Antibody variants against a bacterial Se/S carrier protein-like domain

This site asks a binder to satisfy an aspartate and a run of polar backbone groups in a loop while also covering the nonpolar side chains nearby. It belongs to a bacterial putative Se/S carrier protein-like domain-containing protein, and the binder is an antibody Fv. All structures and outcomes here are computed predictions of the interface, untested by experiment.

Target sequence: MAQGVILFPSIHFALRAEKLVKQKGILHKLIPVPRHLSSDCGVCLRVPWEKKEEVLGILGQGSVKVDGAHPLPDKS

Starting design: VH: EVQLVQSGAEVKKPGSSVKVSCKASGGTIKNSNISWVRQAPGQGLEWMGGIITLLDSTNYAQKFQGRVTITADESTSTAYMELSSLRSEDTAVYYCARRGADPTGIISWGQGTLVTVSS VL: NFMLTQPHSVSESPGKTVTISCTRSSGSIGSSNVYWYQQRPGSAPTTVIYRNNERPSGVPDRFSGSIDSSSNSASLTISGLKTEDEADYYCQSRYNSAKYWVFGGGTKLTVL

Predicted structure:
């Protein structure tokens, strides 16, 4: 299953995002920001990439600031 | 407001170790990025390493790899930096710097801890 | 990784404007946010600019930050200089997913 990450300007928004996505039953995990990406807080939310638009919609409705969304490579 | 209170000044001999503490007063170090920065007398700021407490993830500057250990104890809201094999060049003020879970993510600094290494 | 280069010292008269530069040696200055810290003698640093150009609450609006991609640099500008602005100023950026910090060498501001 293809994965992607959502980037945030602070841990505050990362934690809020996790809560909202959990409430919607979407598979997720808070992970370190991958080496090829950059964010101020170093923590991002991993989600199934097919759910990216749904997740961004949920976060937008919850007024969660987002710095970007990026697909992850399929291979570790 | 979360304030960072560091342990007191220390005088150490070459070859020994020092462990500096940084307590988050009025809050927690949970969900925090804690960095350690030192400043030798008359010199600039030098980053030593940091911890992302949410993920228990540590990173160290290459210069200090193998000599520095950064830990956090969420139960006491305290972060630690231990520097081993001390030399006179390690004489400096050691600061902790925290980015918490507030929306702005502004970095706040502890008051500093003077560590003097004398031969 | 990269280095951030600042002038060693700058000076200017009260009421005037000073600009402190912070030049990145490799990679784009815009690839990571730049932070600015003020350190008065005997004191810990305090944040005066975060995320390139934003001010923490309590920092006067005469402090401003900017990015110039053509010179690959960031700048801290202080207008209406006051004697209380006399301090050391450090820029800072990050790399490798914000795990690693790089400080500029610092600039001593003298207000004459």
């Amino acid at each position: 299953m293809a994965q992607g990450v959502i980037l945030f300007p602070s841990i505050h928004f990362a934690l809020r995002a996790e809560k909202l996505v959990k409430q919607k039953g979407i598979l997720h995990k808070l992970i370190p920001v991958p080496r090829h990406l950059s964010s101020d807080c170093g923590v991002c939310l991993r989600v199934p990439w097919e759910k990216k638009e749904e997740v961004l919609g949920i976060l937008g409705q919850g007024s969660v600031k987002v710095d970007g969304a990026h697909p992850l490579p399929d291979k570790s | 407001e979360v304030q960072l209170v560091q342990s007191g000044a220390e005088v150490k001999k070459p070859g020994s170790s020092v462990k500096v503490s940084c307590k988050a007063s009025g809050g927690t170090i949970k969900n925090s990025n804690i960095s350690w920065v030192r400043q030798a007398p008359g010199q600039g700021l030098e980053w030593m390493g940091g911890i992302i407490t949410l993920l228990d993830s540590t990173n160290y500057a290459q210069k200090f790899q193998g000599r520095v250990t950064i830990t956090a104890d969420e139960s006491t809201s305290t972060a630690y930096m231990e520097l081993s094999s001390l030399r006179s060049e390690d004489t400096a003020v050691y600061y902790c710097a925290r980015r918490g879970a507030d929306p702005t993510g502004i970095i706040s600094w502890g008051q500093g801890t003077l560590v003097t290494v004398s031969s | 990784n990269f280095m951030l280069t600042q002038p060693h010292s700058v000076s200017e008269s009260p009421g005037k404007t000073v600009t402190i530069s912070c030049t990145r040696s490799s990679g784009s200055i815009g690839s990571s946010n730049v932070y600015w810290y003020q350190q008065r003698p005997g004191s810990a640093p305090t944040t005066v600019i975060y995320r390139n150009n934003e001010r923490p609450s309590g920092v006067p609006d005469r402090f401003s930050g900017s990015i110039d991609s053509s010179s690959n640099s960031a700048s801290l500008t202080i207008s209406g200089l006051k004697t209380e602005d006399e301090a050391d100023y450090y820029c800072q950026s990050r790399y490798n997913s914000a795990k690693y910090w790089v400080f500029g060498g610092g600039t001593k501001l003298t207000v004459l």

Residues are numbered sequentially along each chain, and binder residues are marked VH or VL. In the starting model, VL N33, VL Y35, VL R51, VL R94 and VH R99 surround target D40. VH L54 and VH L55 cover a nonpolar patch around target V43, while CDR-H3 lies against target H12 and F13. Each trial modifies the working design, the best variant so far, and is compared with it.

Trial 1 makes VL A98G, removing a CDR-L3 methyl group from a residue that rests against target D40. Predicted binding is unchanged, and the mutation is not kept. The glycine only brushes target S38 and S39. Neighbouring VL S97 trades its backbone hydrogen bond with target L37 for bonds to the backbone of P34 and R35, so gains and losses may cancel.

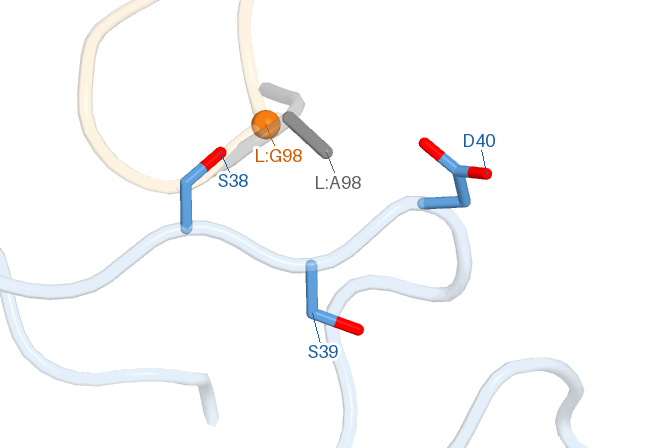
VL A98G is shown with target S38, S39 and D40, with the old side chain in gray, the new in orange and target residues in blue. Dashes in these pictures mark polar contacts in a single prediction; the description keeps to bonds found in a majority of the models.

Trial 2 combines VH A101N and VL Y35H. The alanine's backbone hydrogen-bonds to target H12, and the tyrosine bonds to target D40. The pair comes out ahead in the prediction and enters the working design. The asparagine keeps the backbone bond and adds one to the backbone of H12, the histidine still bonds to D40, and VH L55 loses contact with target I31. Either the added bond or a better fit of the smaller ring could be responsible, and this trial cannot separate them.

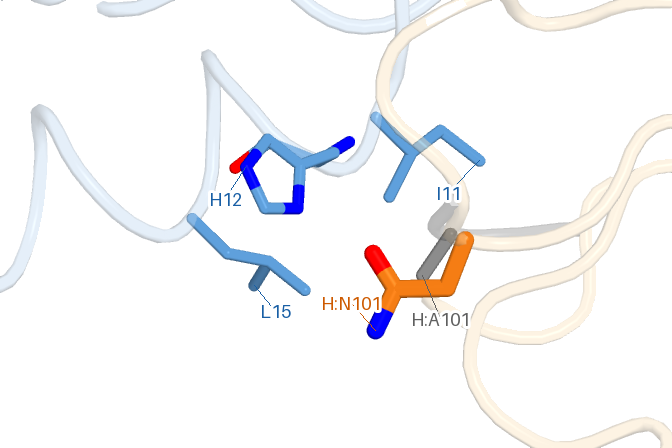
VH A101N is shown with target I11, H12 and L15.

Trial 3 introduces VL S97G in CDR-L3. The serine touches target V33, hydrogen-bonds to its backbone and pairs with the backbone of target L37. The mutation is predicted to boost binding and is carried forward. Glycine forms main-chain hydrogen bonds with both target R35 and L37, and VH R99 gains contact with target C41, although VL S32 loses a bond to target S38. Glycine's wider range of backbone angles probably lets the two loops align more closely.

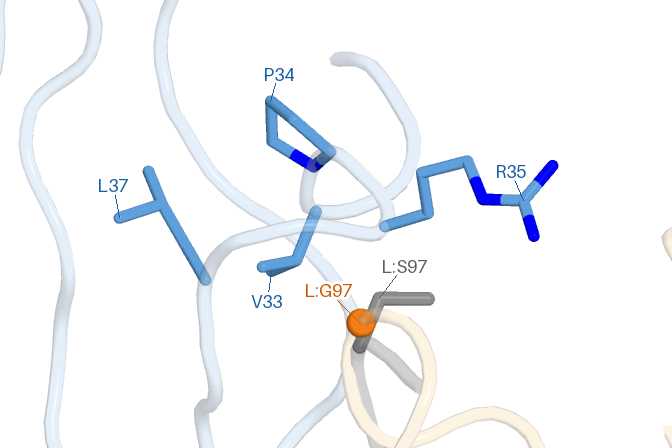
VL S97G is shown with target V33, P34, R35 and L37.

Trial 4 pairs VH L55I with VL G97I. The CDR-H2 leucine lies against target I31, P32 and V43, and the glycine makes the backbone pairing just described. Predicted binding is reduced, so neither mutation stays. VH I55 no longer reaches I31, and VL I97 gives up the pairing, merely grazing target R35. VL R94 also loses its bond to the backbone of target D40. A branched side chain may distort CDR-L3, but poorer coverage by VH I55 could contribute too.

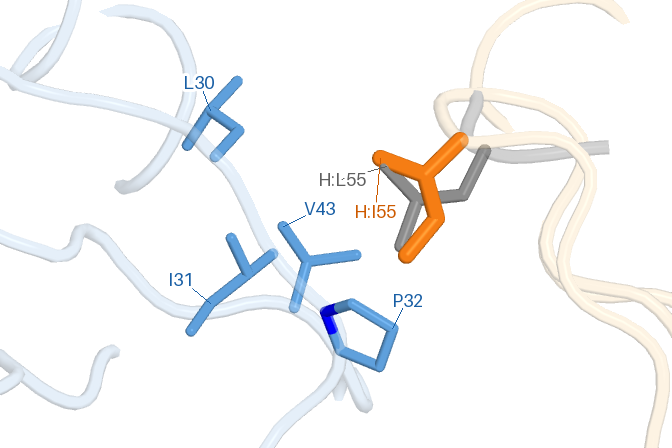
VH L55I is shown with target L30, I31, P32 and V43.

Trial 5 tests VL Y100H, at a CDR-L3 position with no consistent contact with the target. It is predicted to be harmless, and the working design stays as it is. Histidine finds no lasting partner either, which probably explains why the choice of ring matters little.

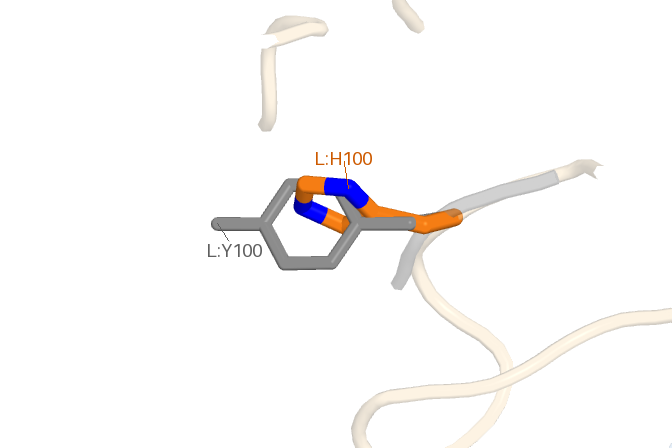
VL Y100H is shown with no target residue near enough to be drawn.

In trial 6, VL N96S shortens a CDR-L3 side chain that leans on target R35. The mutation is predicted to be tolerated but is not adopted. Serine makes only glancing contact with target R35 and L37, suggesting that the asparagine's packing contributes little.

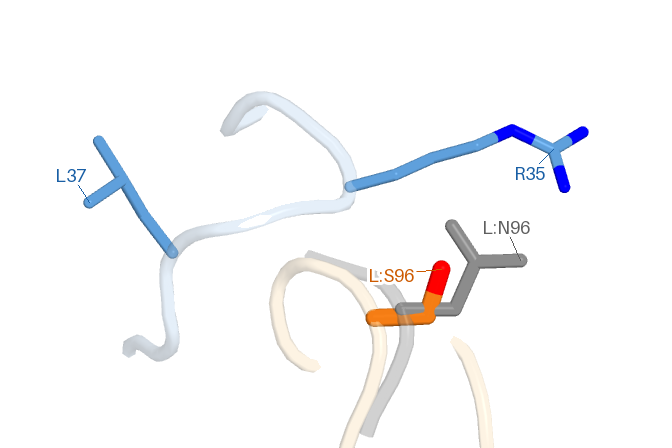
VL N96S is shown with target R35 and L37.

Trial 7 combines VL N33H and VL A98P. The CDR-L1 asparagine sits against target D40 and hydrogen-bonds to it, while the alanine now touches target S39. The variant comes out level in the prediction and is set aside. Histidine reproduces the interactions with D40, proline has no stable contact, and VH R99 loses touch with target C41. Preserving a hydrogen-bond donor for the aspartate may be enough at VL position 33.

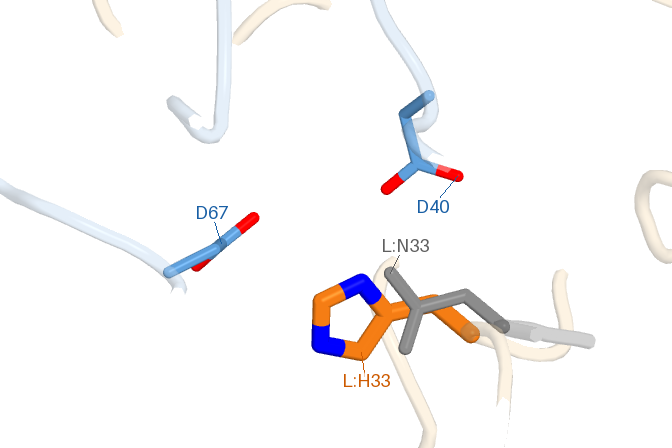
VL N33H is shown with target D40 and D67.

Trial 8 makes VL S32N in CDR-L1, where the serine scarcely reaches target S38. Predicted binding is unchanged, and serine stays. The longer asparagine hydrogen-bonds to S38, as does the backbone of VL S31. These bonds bring no evident benefit, perhaps because they only replace bonds to water.

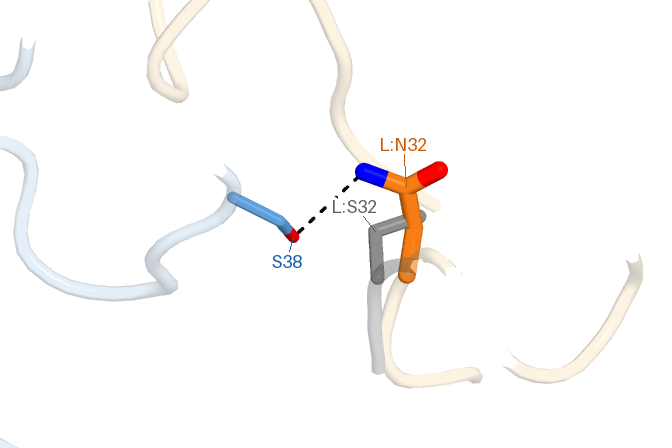
VL S32N is shown with target S38.

Trial 9 places a negative charge, through VL N96D, where the asparagine contacts target R35. This is predicted to be neutral and is not retained. Aspartate keeps the contact and forms a salt bridge with R35. The cost of desolvating the charges may offset their attraction, and the similar result with serine suggests a permissive position.

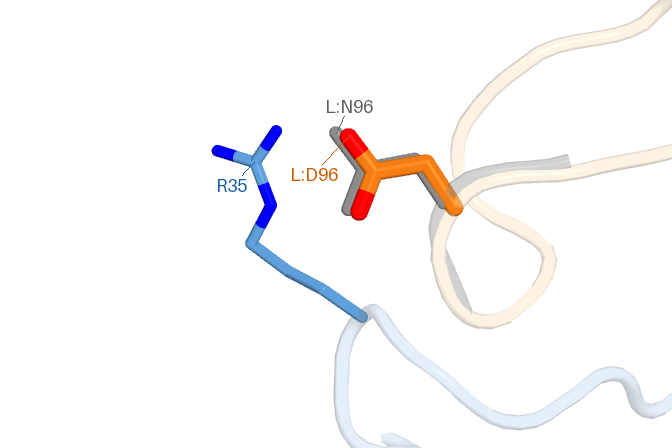
VL N96D is shown with target R35.

Trial 10 applies VL A98G to the current working design, in which the alanine rests on target S39. The mutation is predicted to be advantageous and is kept. Glycine itself hardly touches S39, but the backbone of VL S31 now bonds to target S38, and VL K99 bonds to the backbone of target V33. Since the same mutation is neutral in trial 1, its effect appears to depend on context. With VL G97 alongside, it may allow a better loop shape, although the tolerance of proline in trial 7 suggests that flexibility here is not essential.

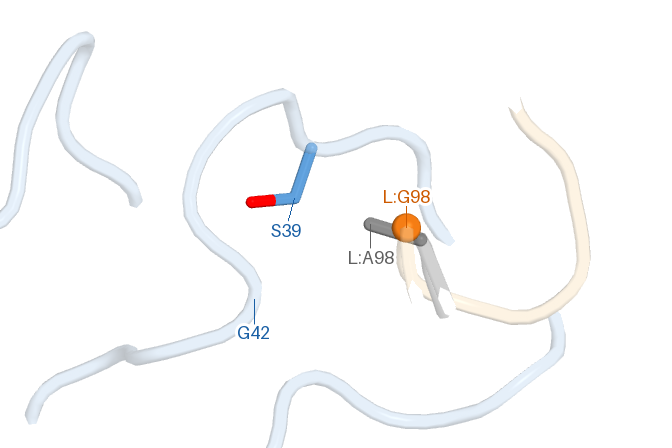
VL A98G is shown with target S39 and G42.

Trial 11 joins VH P103Y with VL S31T. The CDR-H3 proline nestles against target H12 and F13 and bonds through its backbone to target S10, while the serine's backbone bonds to target S38. Together the mutations are predicted to be harmful, and both are dropped. The new residues preserve those contacts, but VH N101 loses its backbone bond to H12, and VH L55 loses a contact with target L30. The bulky tyrosine may shift CDR-H3, though an effect of the threonine cannot be excluded.

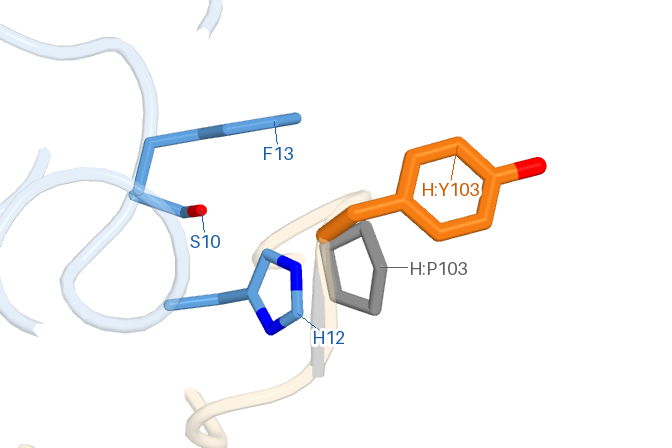
VH P103Y is shown with target S10, H12 and F13.

Trial 12 restores a starting residue with VH N101A. At this stage the asparagine bonds to target H12 only through its own backbone. The reversal is predicted to be tolerated, and the working design keeps asparagine. Alanine makes the same bond, so the side chain seems dispensable. This points to VL Y35H as the likelier source of the gain in trial 2, although the background has since changed.

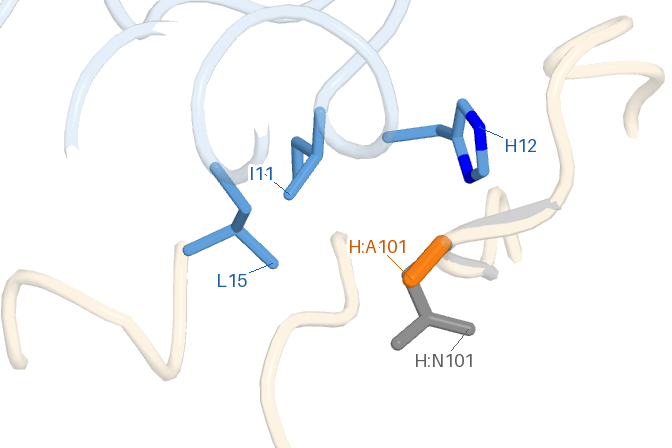
VH N101A is shown with target I11, H12 and L15.

Trial 13 combines VH N33V and VH P103T. The CDR-H1 asparagine hydrogen-bonds to the backbone of target C41, and the proline contacts target S10, H12 and F13. This variant comes out behind in the prediction and is discarded. Valine, whose side chain cannot hydrogen-bond, only skims target I11 and C41. Threonine retains the proline's contacts and VH D102 gains a backbone bond to S10, but VH L54 loses target V43. The missing bond to C41 is a plausible cause, as is the loss of proline's rigidity.

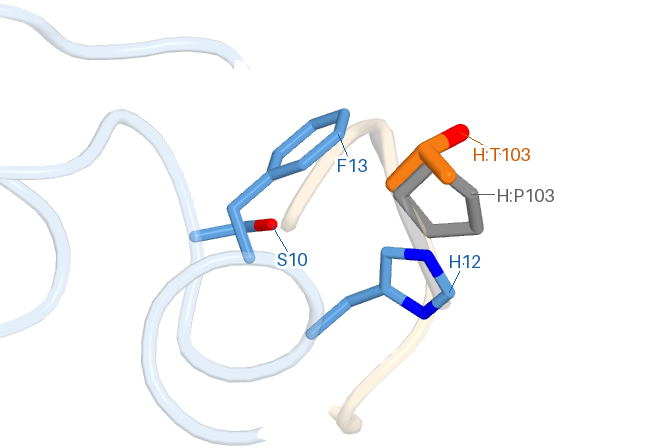
VH P103T is shown with target S10, H12 and F13.

Trial 14 makes VH N33K and VL R51Y. The asparagine bonds to the backbone of target C41, while the CDR-L2 arginine lies against target P9 and forms salt bridges with target D40 and D67. The pair is predicted to diminish binding greatly and is not kept. Lysine makes only faint contacts around C41. Tyrosine touches P9 and D40 and bonds to the backbone of P9, but cannot replace the salt bridges. Losing both the charge pairing and the C41 bond probably explains the large drop, in unknown proportions.

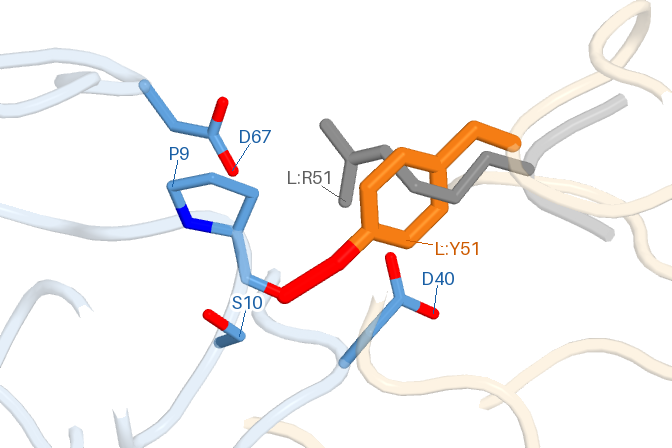
VL R51Y is shown with target P9, S10, D40 and D67.

Trial 15 pairs VH P103N with VL N33Q, replacing the proline beside target S10, H12 and F13 and an asparagine that bonds to target D40. The combination is predicted to be severely damaging, and the working design is unaltered. The complex can no longer be placed reliably, so contacts cannot explain the result. A looser CDR-H3 or an overlong amide beside D40 might be involved.

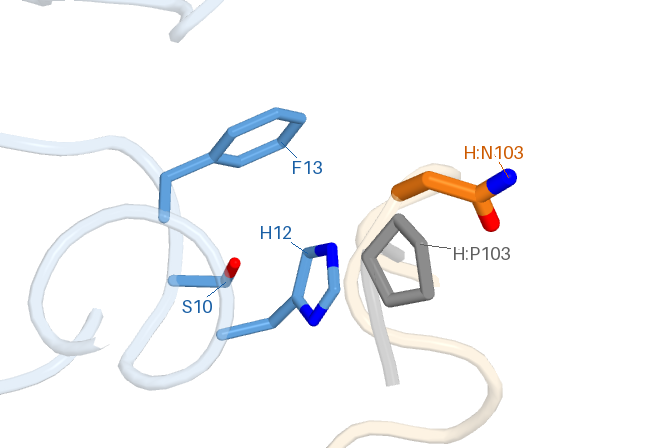
VH P103N is shown with target S10, H12 and F13.

The best design is the one from trial 10, carrying VH A101N, VL Y35H, VL S97G and VL A98G. It comes out far ahead of the start in the prediction, with a confidently modelled interface.

Final design: VH: EVQLVQSGAEVKKPGSSVKVSCKASGGTIKNSNISWVRQAPGQGLEWMGGIITLLDSTNYAQKFQGRVTITADESTSTAYMELSSLRSEDTAVYYCARRGNDPTGIISWGQGTLVTVSS VL: NFMLTQPHSVSESPGKTVTISCTRSSGSIGSSNVHWYQQRPGSAPTTVIYRNNERPSGVPDRFSGSIDSSSNSASLTISGLKTEDEADYYCQSRYNGGKYWVFGGGTKLTVL

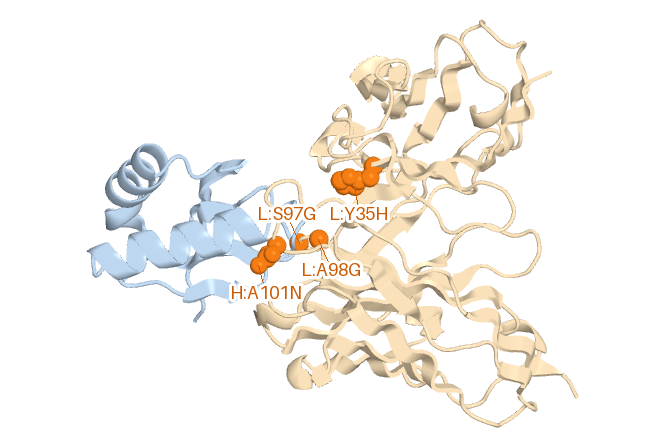
The final complex is shown with the target in pale blue, the binder in pale orange and side chains that differ from the start as orange spheres.

The predictions favor surrounding target D40 with positive charges and hydrogen-bond donors: VL R51, VL R94 and VH R99, histidine at VL 35, and asparagine or histidine at VL 33. They favor glycine at VL 97 for backbone pairing with target R35 and L37 and, in that setting, glycine at VL 98 as well. The best models also keep VH N33 bonded to the backbone of target C41, leucines at VH 54 and 55 over the nonpolar patch, and VH P103 against target H12 and F13. VL 32, 96 and 100 and VH 101 accept the alternatives tried, and an extra polar contact there need not help. The changes to avoid, all seen only in pairs, are a branched residue at VL 97 or VH 55, loss of the charge at VL 51, glutamine at VL 33, and replacement of VH N33 or VH P103.